# Mutating a nanobody against a MarR family protein

The surface this nanobody covers on its target, a MarR family protein, runs along a helix, around a short loop and across neighboring strands. It mixes hydrophobic side chains with charged ones and exposed backbone.

The target sequence: MTPAEHSAPPGERAAGSWTFLSNHAHVLLCLASDPDQTLPVIAERVGITSRAVQLILVDLIDGGYVVRTRNGRRNHYEVNSDGHLRHPLEAHHSIADLIAALGLAEPGEPPPRGS

The starting nanobody: QVQLVESGGGLVQAGGSLRLSCAASGSISNILGYGWYRQAPGKQRELVAAIFSNGSTKYADSVKGRFTISRDNAKNTVYLQMNSLKPGDTAVYYCNLDLWDGSEYEDYWGQGTQVTVSS

Co-folded model of the target and the binder:
Amino acid sequence: MTPAEHSAPPGERAAGSWTFLSNHAHVLLCLASDPDQTLPVIAERVGITSRAVQLILVDLIDGGYVVRTRNGRRNHYEVNSDGHLRHPLEAHHSIADLIAALGLAEPGEPPPRGS
Amino acid sequence: QVQLVESGGGLVQAGGSLRLSCAASGSISNILGYGWYRQAPGKQRELVAAIFSNGSTKYADSVKGRFTISRDNAKNTVYLQMNSLKPGDTAVYYCNLDLWDGSEYEDYWGQGTQVTVSS
């Protein structure tokens, strides 16, 4: 198994590597910024596999946070901003609160390195 | 293969009520949710209401307090109770079923049922 297979793009599992938000939150924030993104685009932005994004989306849809609609060959993922966060510590906050605090820049162009 | 059959549309006077039903049949796997959408002439299709597998719901702002989505899991049927109908609710209403088969998303749509609200 090579170092690249343990790196951030696929199968990130490094000890001591952490972020404040879960990948469920990262995927949801991506959809809030652009509901018409494809899974590979979301996967690249979050730094996980497309399969991991699929499974996260199943959880988000099953939990009532995202409505998925297929329009032709494209999926549209509408975020339910009225939903409440799941953990008891923050359950008094809505998804709208999360987006307001941590909303992403418009999709399309990632920032330059060190921006 | 999944088939969706809507019923309950029709002509009703403003202020009246209708109840739409949508029965799903066939090879139904993991239902992620049901949705009701509508499309008026010259307008884009819009989400009216959704009900998720966990029982939570989402409504369009224009119908909150007037419409109620519900389901009967034993019958694989979703309902839309529409009260206090307005002429602006006139549209073709579509049922949508969102599924996860373990590896791919699948979605199914009904043929639509006309709702016409006269003043």

All structures here are computed, and each change in binding is a model's assessment of the interface, not a measurement. Residues are numbered sequentially along each chain, not by an antibody scheme.

## N54G

The binder's Asn54, in CDR2, rests against the target's Gly63 and hydrogen-bonds to its backbone. How does N54G compare with the starting design?

It probably performs far worse. The model finds no reliable placement for this mutant, which suggests that the asparagine helps seat CDR2. We keep Asn54.

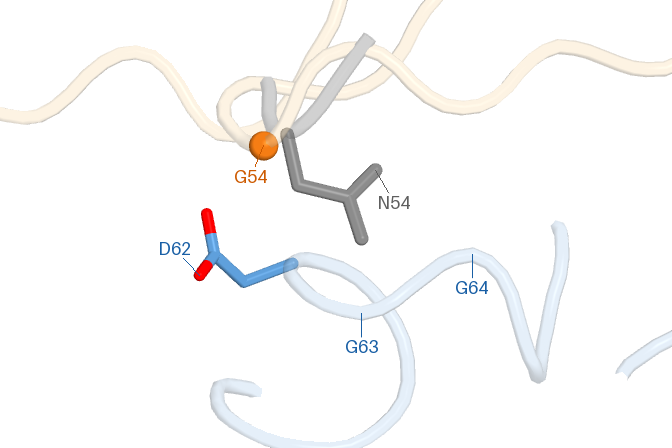
N54G beside target residues Asp62, Gly63 and Gly64, with the old side chain in gray, the new in orange and the target in blue. Each close-up shows one of several predicted models, with close polar atoms joined by dashes; a bond that most other predictions lack is treated as absent in the text.

## S56K and G102S

The binder's Ser56 grazes the target's Gly63 and Gly64, while Gly102, in CDR3, hydrogen-bonds through its backbone to the target's Arg51. Does the S56K and G102S mutant bind more or less avidly?

Far less avidly, the model predicts, so both are dropped. There is no trustworthy complex to inspect, and either mutation could be responsible.

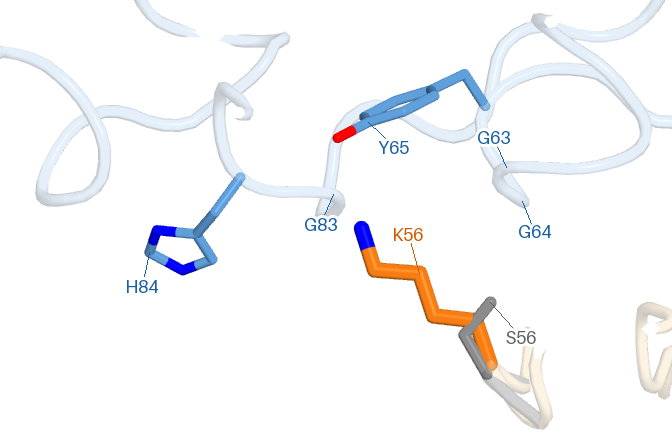
S56K, overlaid on the earlier design's pose, near target residues Gly63, Gly64, Tyr65, Gly83 and His84.

## K58F and Y105L

Lys58, in CDR2, forms a salt bridge with the target's Glu78 and touches Asn80. Tyr105, in CDR3, lies against the target's Val58, Ile61 and Arg68 and hydrogen-bonds to the helix backbone. Will the target be bound less tightly after K58F and Y105L?

No, the prediction is tighter binding, and both carry forward. Phe58 meets the target's Val67, Glu78 and Asn80, and Leu105 preserves the tyrosine's packing. The binder also gains a Thr57 backbone hydrogen bond to the target's Asn80 and an Asp107 salt bridge to its Arg70. Nonpolar packing may offset the lost polar bonds, though neither mutation can take the credit alone.

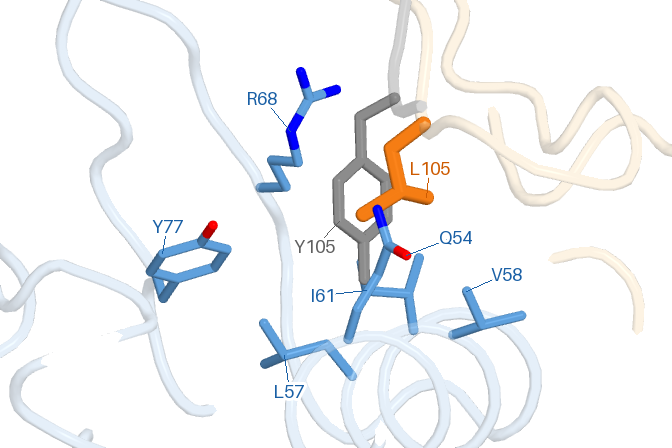
Y105L among target residues Gln54, Leu57, Val58, Ile61, Arg68 and Tyr77.

## N30G

Asn30, in CDR1, makes no lasting contact with the target. Would N30G be expected to raise or lower binding?

Raise it, most likely, so it stays. Gly30 makes no lasting contact either, but the binder's Glu106 backbone now hydrogen-bonds to the target's Arg68. Any benefit seems indirect.

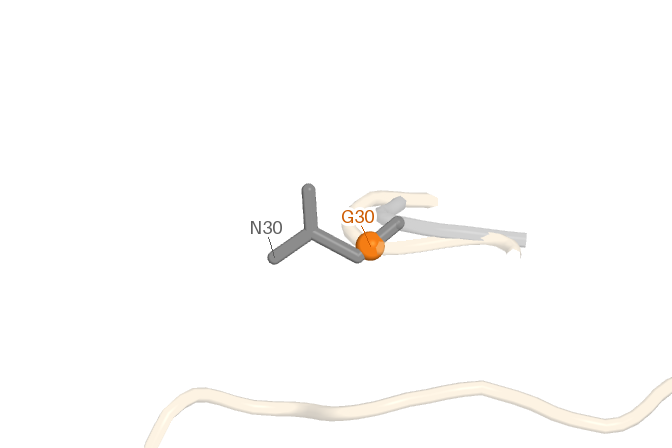
N30G, with no target residue near enough to draw.

## N54G on the updated binder

The binder's Asn54 still hydrogen-bonds to the backbone of the target's Gly63. How does N54G fare against the best design so far?

It probably underperforms, and is set aside. Gly54 only brushes the target's Asp62, and the binder's Ala50, Phe52 and Phe58 lose some packing against the strands. The asparagine plausibly steadies the whole loop.

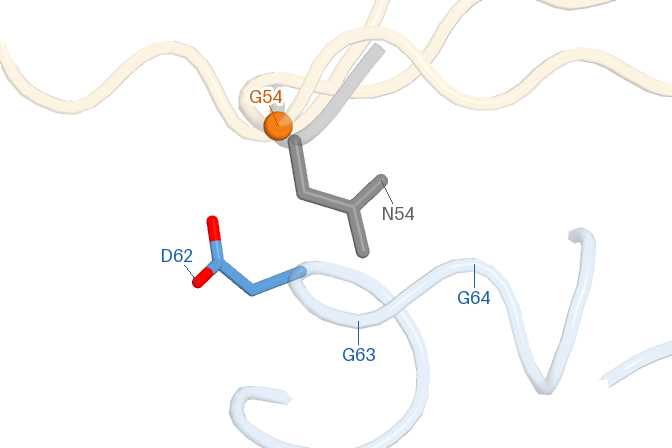
N54G near target residues Asp62, Gly63 and Gly64.

## S53A

The binder's Ser53 hydrogen-bonds to both the side chain and backbone of the target's Asp62. Is the S53A mutant a more or less avid binder?

Less avid, by prediction, so serine remains. Ala53 hardly reaches Asp62, and the bond from the binder's Glu106 to the target's Arg68 disappears. The likely cost is the hydroxyl, a good partner for a carboxylate.

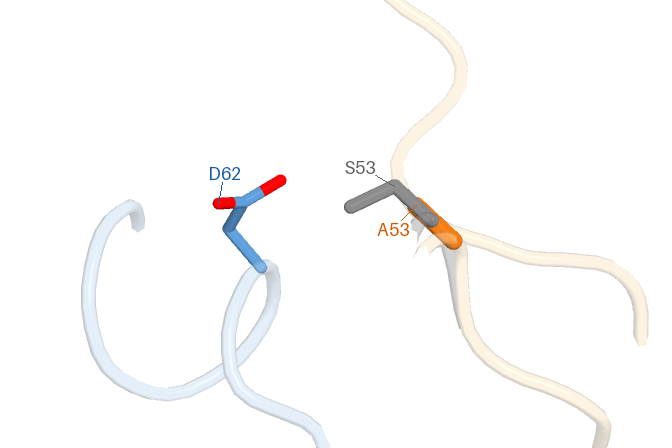
S53A next to the target's Asp62.

## L105V

The binder's Leu105 sits against the target's Val58, Ile61 and Arg68. Will L105V loosen binding?

Yes, predicted binding is far weaker, and we keep leucine. No convincing bound arrangement emerges. Valine is shorter and branches near the backbone, so it may not reach across this patch.

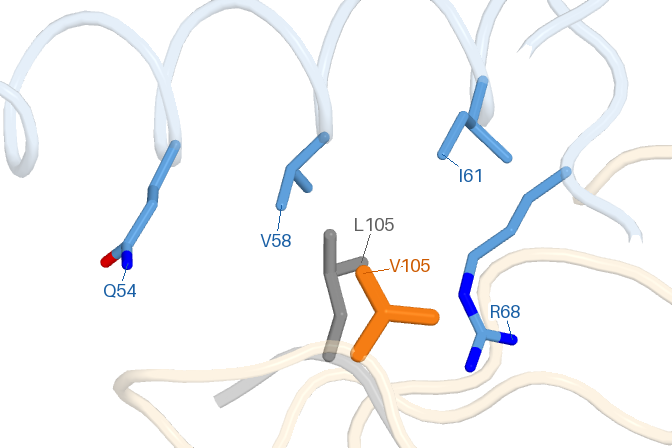
L105V with target residues Gln54, Val58, Ile61 and Arg68.

## L105F

Leu105 therefore still covers the target's Val58, Ile61 and Arg68. Should we expect L105F to raise or lower binding?

Most likely raise it, making this the best design so far. Phe105 holds those contacts and extends to the target's Leu57. The binder's Gly102 regains its bond to Arg51, while its Asp107 loses the salt bridge to Arg70. A broad ring seems to cover the helix's hydrophobic face more fully.

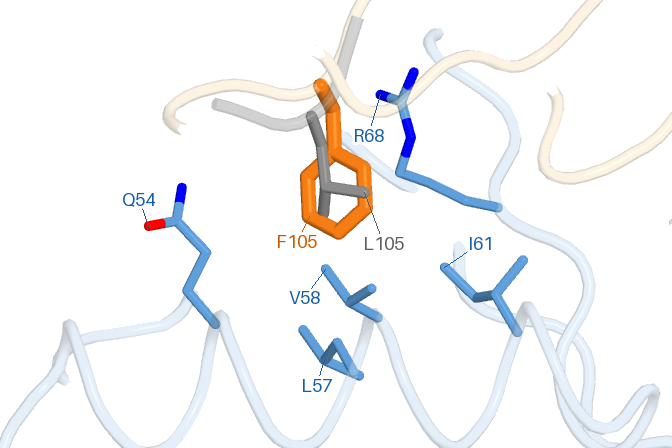
L105F with target residues Gln54, Leu57, Val58, Ile61 and Arg68.

## G33N

Gly33, in CDR1, has no persistent contact with the target. How does G33N measure up to the best design so far?

It probably does better, and is kept. Asn33 lightly touches the target's Ile61, Val66 and Val67. The salt bridge to the target's Arg70 returns, but the bond to Arg51 and some packing on Val67 go. These mixed changes do not clearly explain the gain.

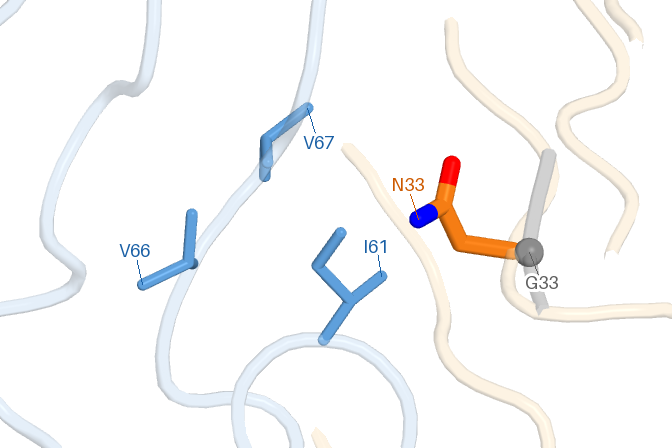
G33N beside target residues Ile61, Val66 and Val67.

## F105V

The binder's Phe105 spans the target's Leu57, Val58, Ile61 and Arg68. Does F105V make binding more or less avid?

Far less avid in the model, so phenylalanine stays. Of those partners, Val105 retains only Arg68, and the binder's Asp107 stops packing against Arg70. Contacts regained by CDR2 apparently cannot replace the hydrophobic hold on the helix.

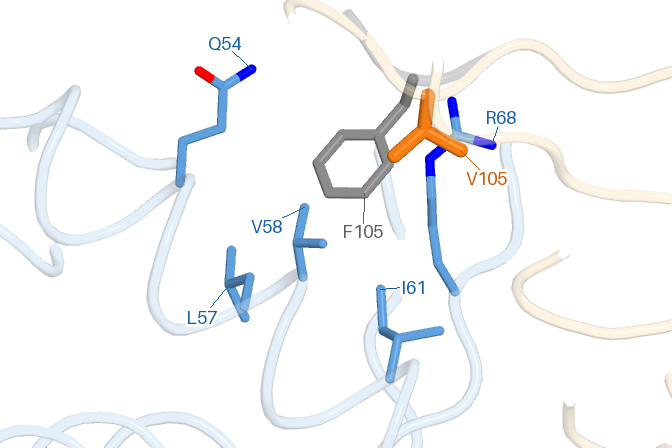
F105V facing target residues Gln54, Leu57, Val58, Ile61 and Arg68.

## F58Y and S103H

The binder's Phe58 leans on the target's Glu78 and Asn80, and Ser103, in CDR3, skims the target's Gln54. Will the target be held less tightly after F58Y and S103H?

No, predicted binding is about equally tight, and neither is adopted. Tyr58 keeps the packing and hydrogen-bonds to Glu78, while the His103 backbone bonds to the target's Arg51. The binder's Phe52 loses contact with Ile61. The new bonds may do little more than replace bonds to water.

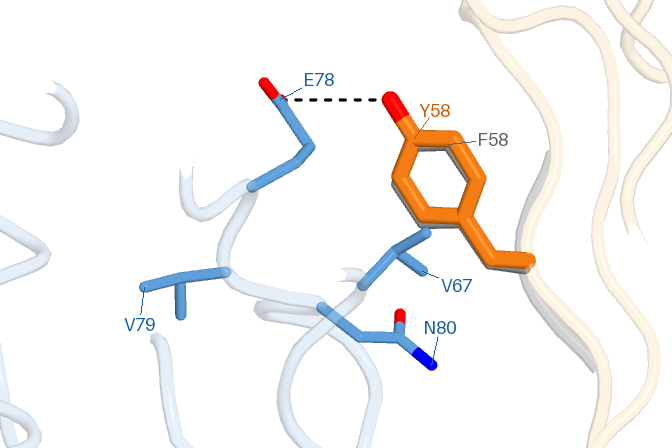
F58Y with target residues Val67, Glu78, Val79 and Asn80.

## D98N

Asp98, in CDR3, forms a salt bridge with the target's Arg68. Would D98N be expected to strengthen or weaken binding?

Neither: it would likely leave binding about unchanged, so Asp98 stays. Asn98 hydrogen-bonds to the arginine's side chain and backbone, suggesting that the charge is dispensable.

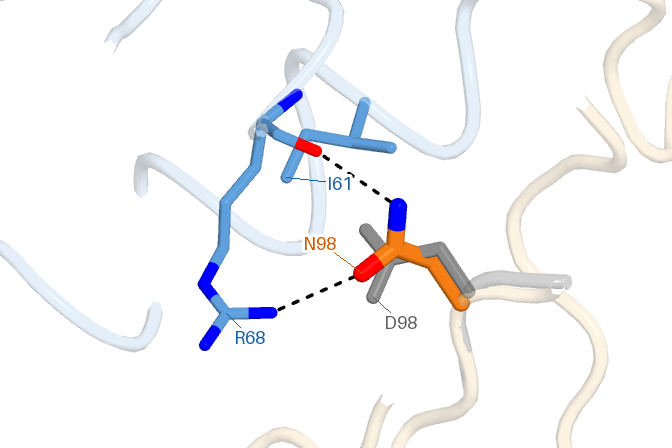
D98N near target residues Ile61 and Arg68.

## S103Y

The binder's Ser103 has only a glancing contact with the target's Gln54. How does S103Y compare with the best design so far?

It probably matches it, and is not taken up. Tyr103 bonds to the target's Arg51 through its backbone, as histidine did, so the ring itself appears to add little.

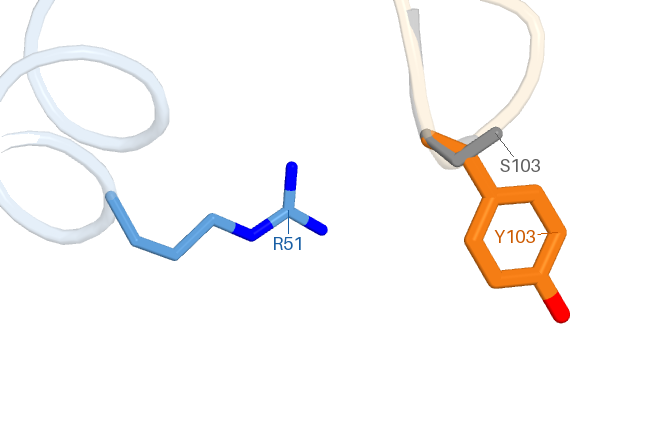
S103Y beside the target's Arg51.

## F58I

The ring of the binder's Phe58 lies over the target's Glu78 and Asn80. Does the F58I mutant bind more or less avidly?

Less avidly, according to the model, and Phe58 remains. Ile58 keeps only Asn80. The binder's Leu47 also loses contact with Glu78, and its Thr57 no longer bonds to Asn80. A flat ring may fit this surface better than a branched chain.

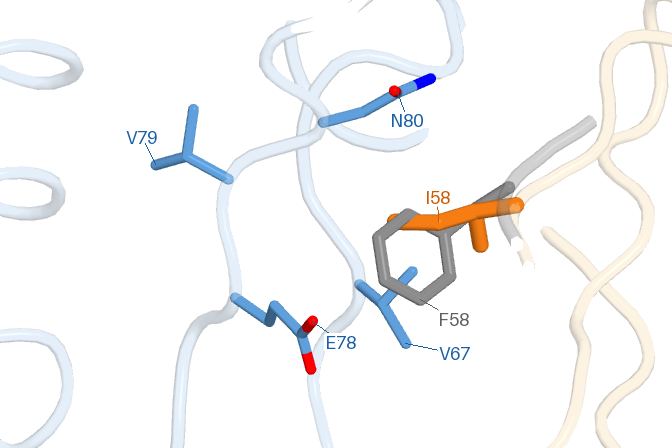
F58I with target residues Val67, Glu78, Val79 and Asn80.

## D98T

The binder's Asp98 still pairs with the target's Arg68. Will binding be less tight after D98T?

No, it is computed to be about as tight, and the design stays as it is. Thr98 scarcely meets Arg68, and the binder's Asp107 lets go of Arg70, while its Gly102 bonds to Arg51. The lost salt bridges seem to matter little on balance.

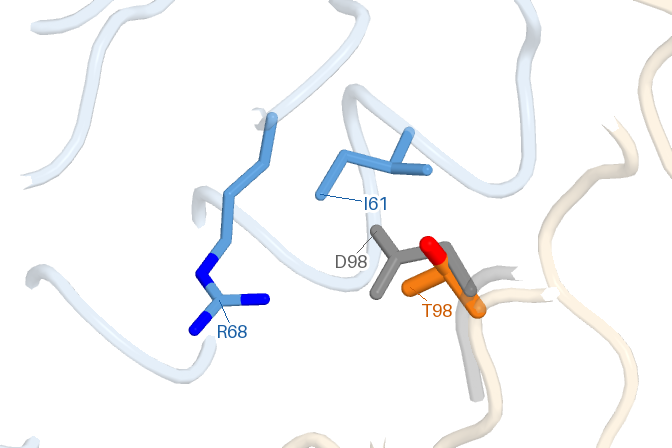
D98T near target residues Ile61 and Arg68.

## D98A

D98A replaces the binder's aspartate, salt-bridged to the target's Arg68, with alanine. Would that be expected to raise or lower binding?

Most likely neither, so Asp98 is retained. Ala98 has no stable target contact, though the binder's Gly102 and Phe105 pick up the target's Arg51 and Gln54, respectively. The binder's Asp107 also pairs with Arg68, which may explain the tolerance here.

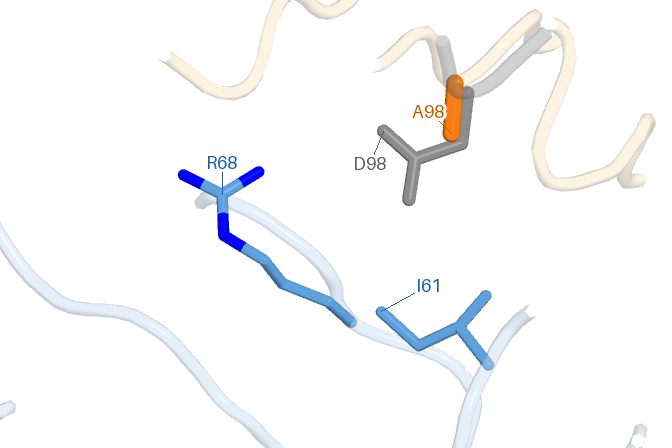
D98A near target residues Ile61 and Arg68.

## What this target wants from a binder

The best design overall carries N30G, G33N, K58F and Y105F, and is predicted to bind far better than the starting nanobody.

Its sequence: QVQLVESGGGLVQAGGSLRLSCAASGSISGILNYGWYRQAPGKQRELVAAIFSNGSTFYADSVKGRFTISRDNAKNTVYLQMNSLKPGDTAVYYCNLDLWDGSEFEDYWGQGTQVTVSS

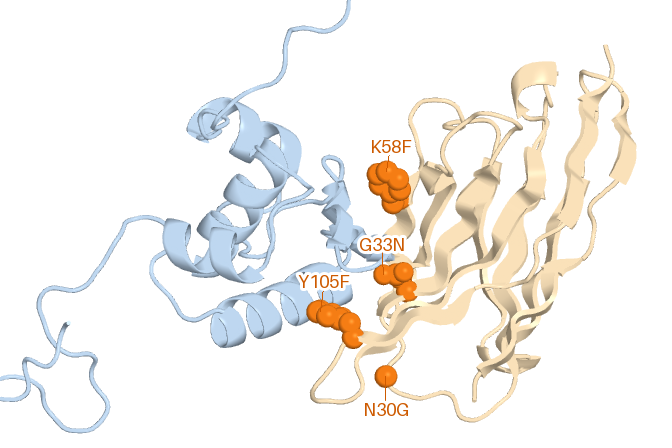
The final complex, with the target in pale blue, the binder in pale orange and side chains that differ from the start as orange spheres.

The predictions favor a large hydrophobic side chain at binder position 105, covering the target's Leu57, Val58, Ile61 and Arg68. Phenylalanine beats leucine there, and valine does far worse than either. At binder position 58 they favor an aromatic ring over isoleucine against the target's Glu78 and Asn80.

Where the target's helix ends, the preference is for hydrogen bonds, from the binder's Ser53 to Asp62 and its Asn54 to the Gly63 backbone. The binder's Gly30 and Asn33 are also favored, for less obvious reasons. Its Phe52, Trp100, Asp107 and several framework residues contribute modelled contacts but are untested.

Binder positions 98 and 103 tolerate every replacement tried without a predicted gain. The changes to avoid, by these predictions, are shrinking position 105 to valine, putting isoleucine at 58, stripping the polar groups from 53 or 54, and combining S56K with G102S.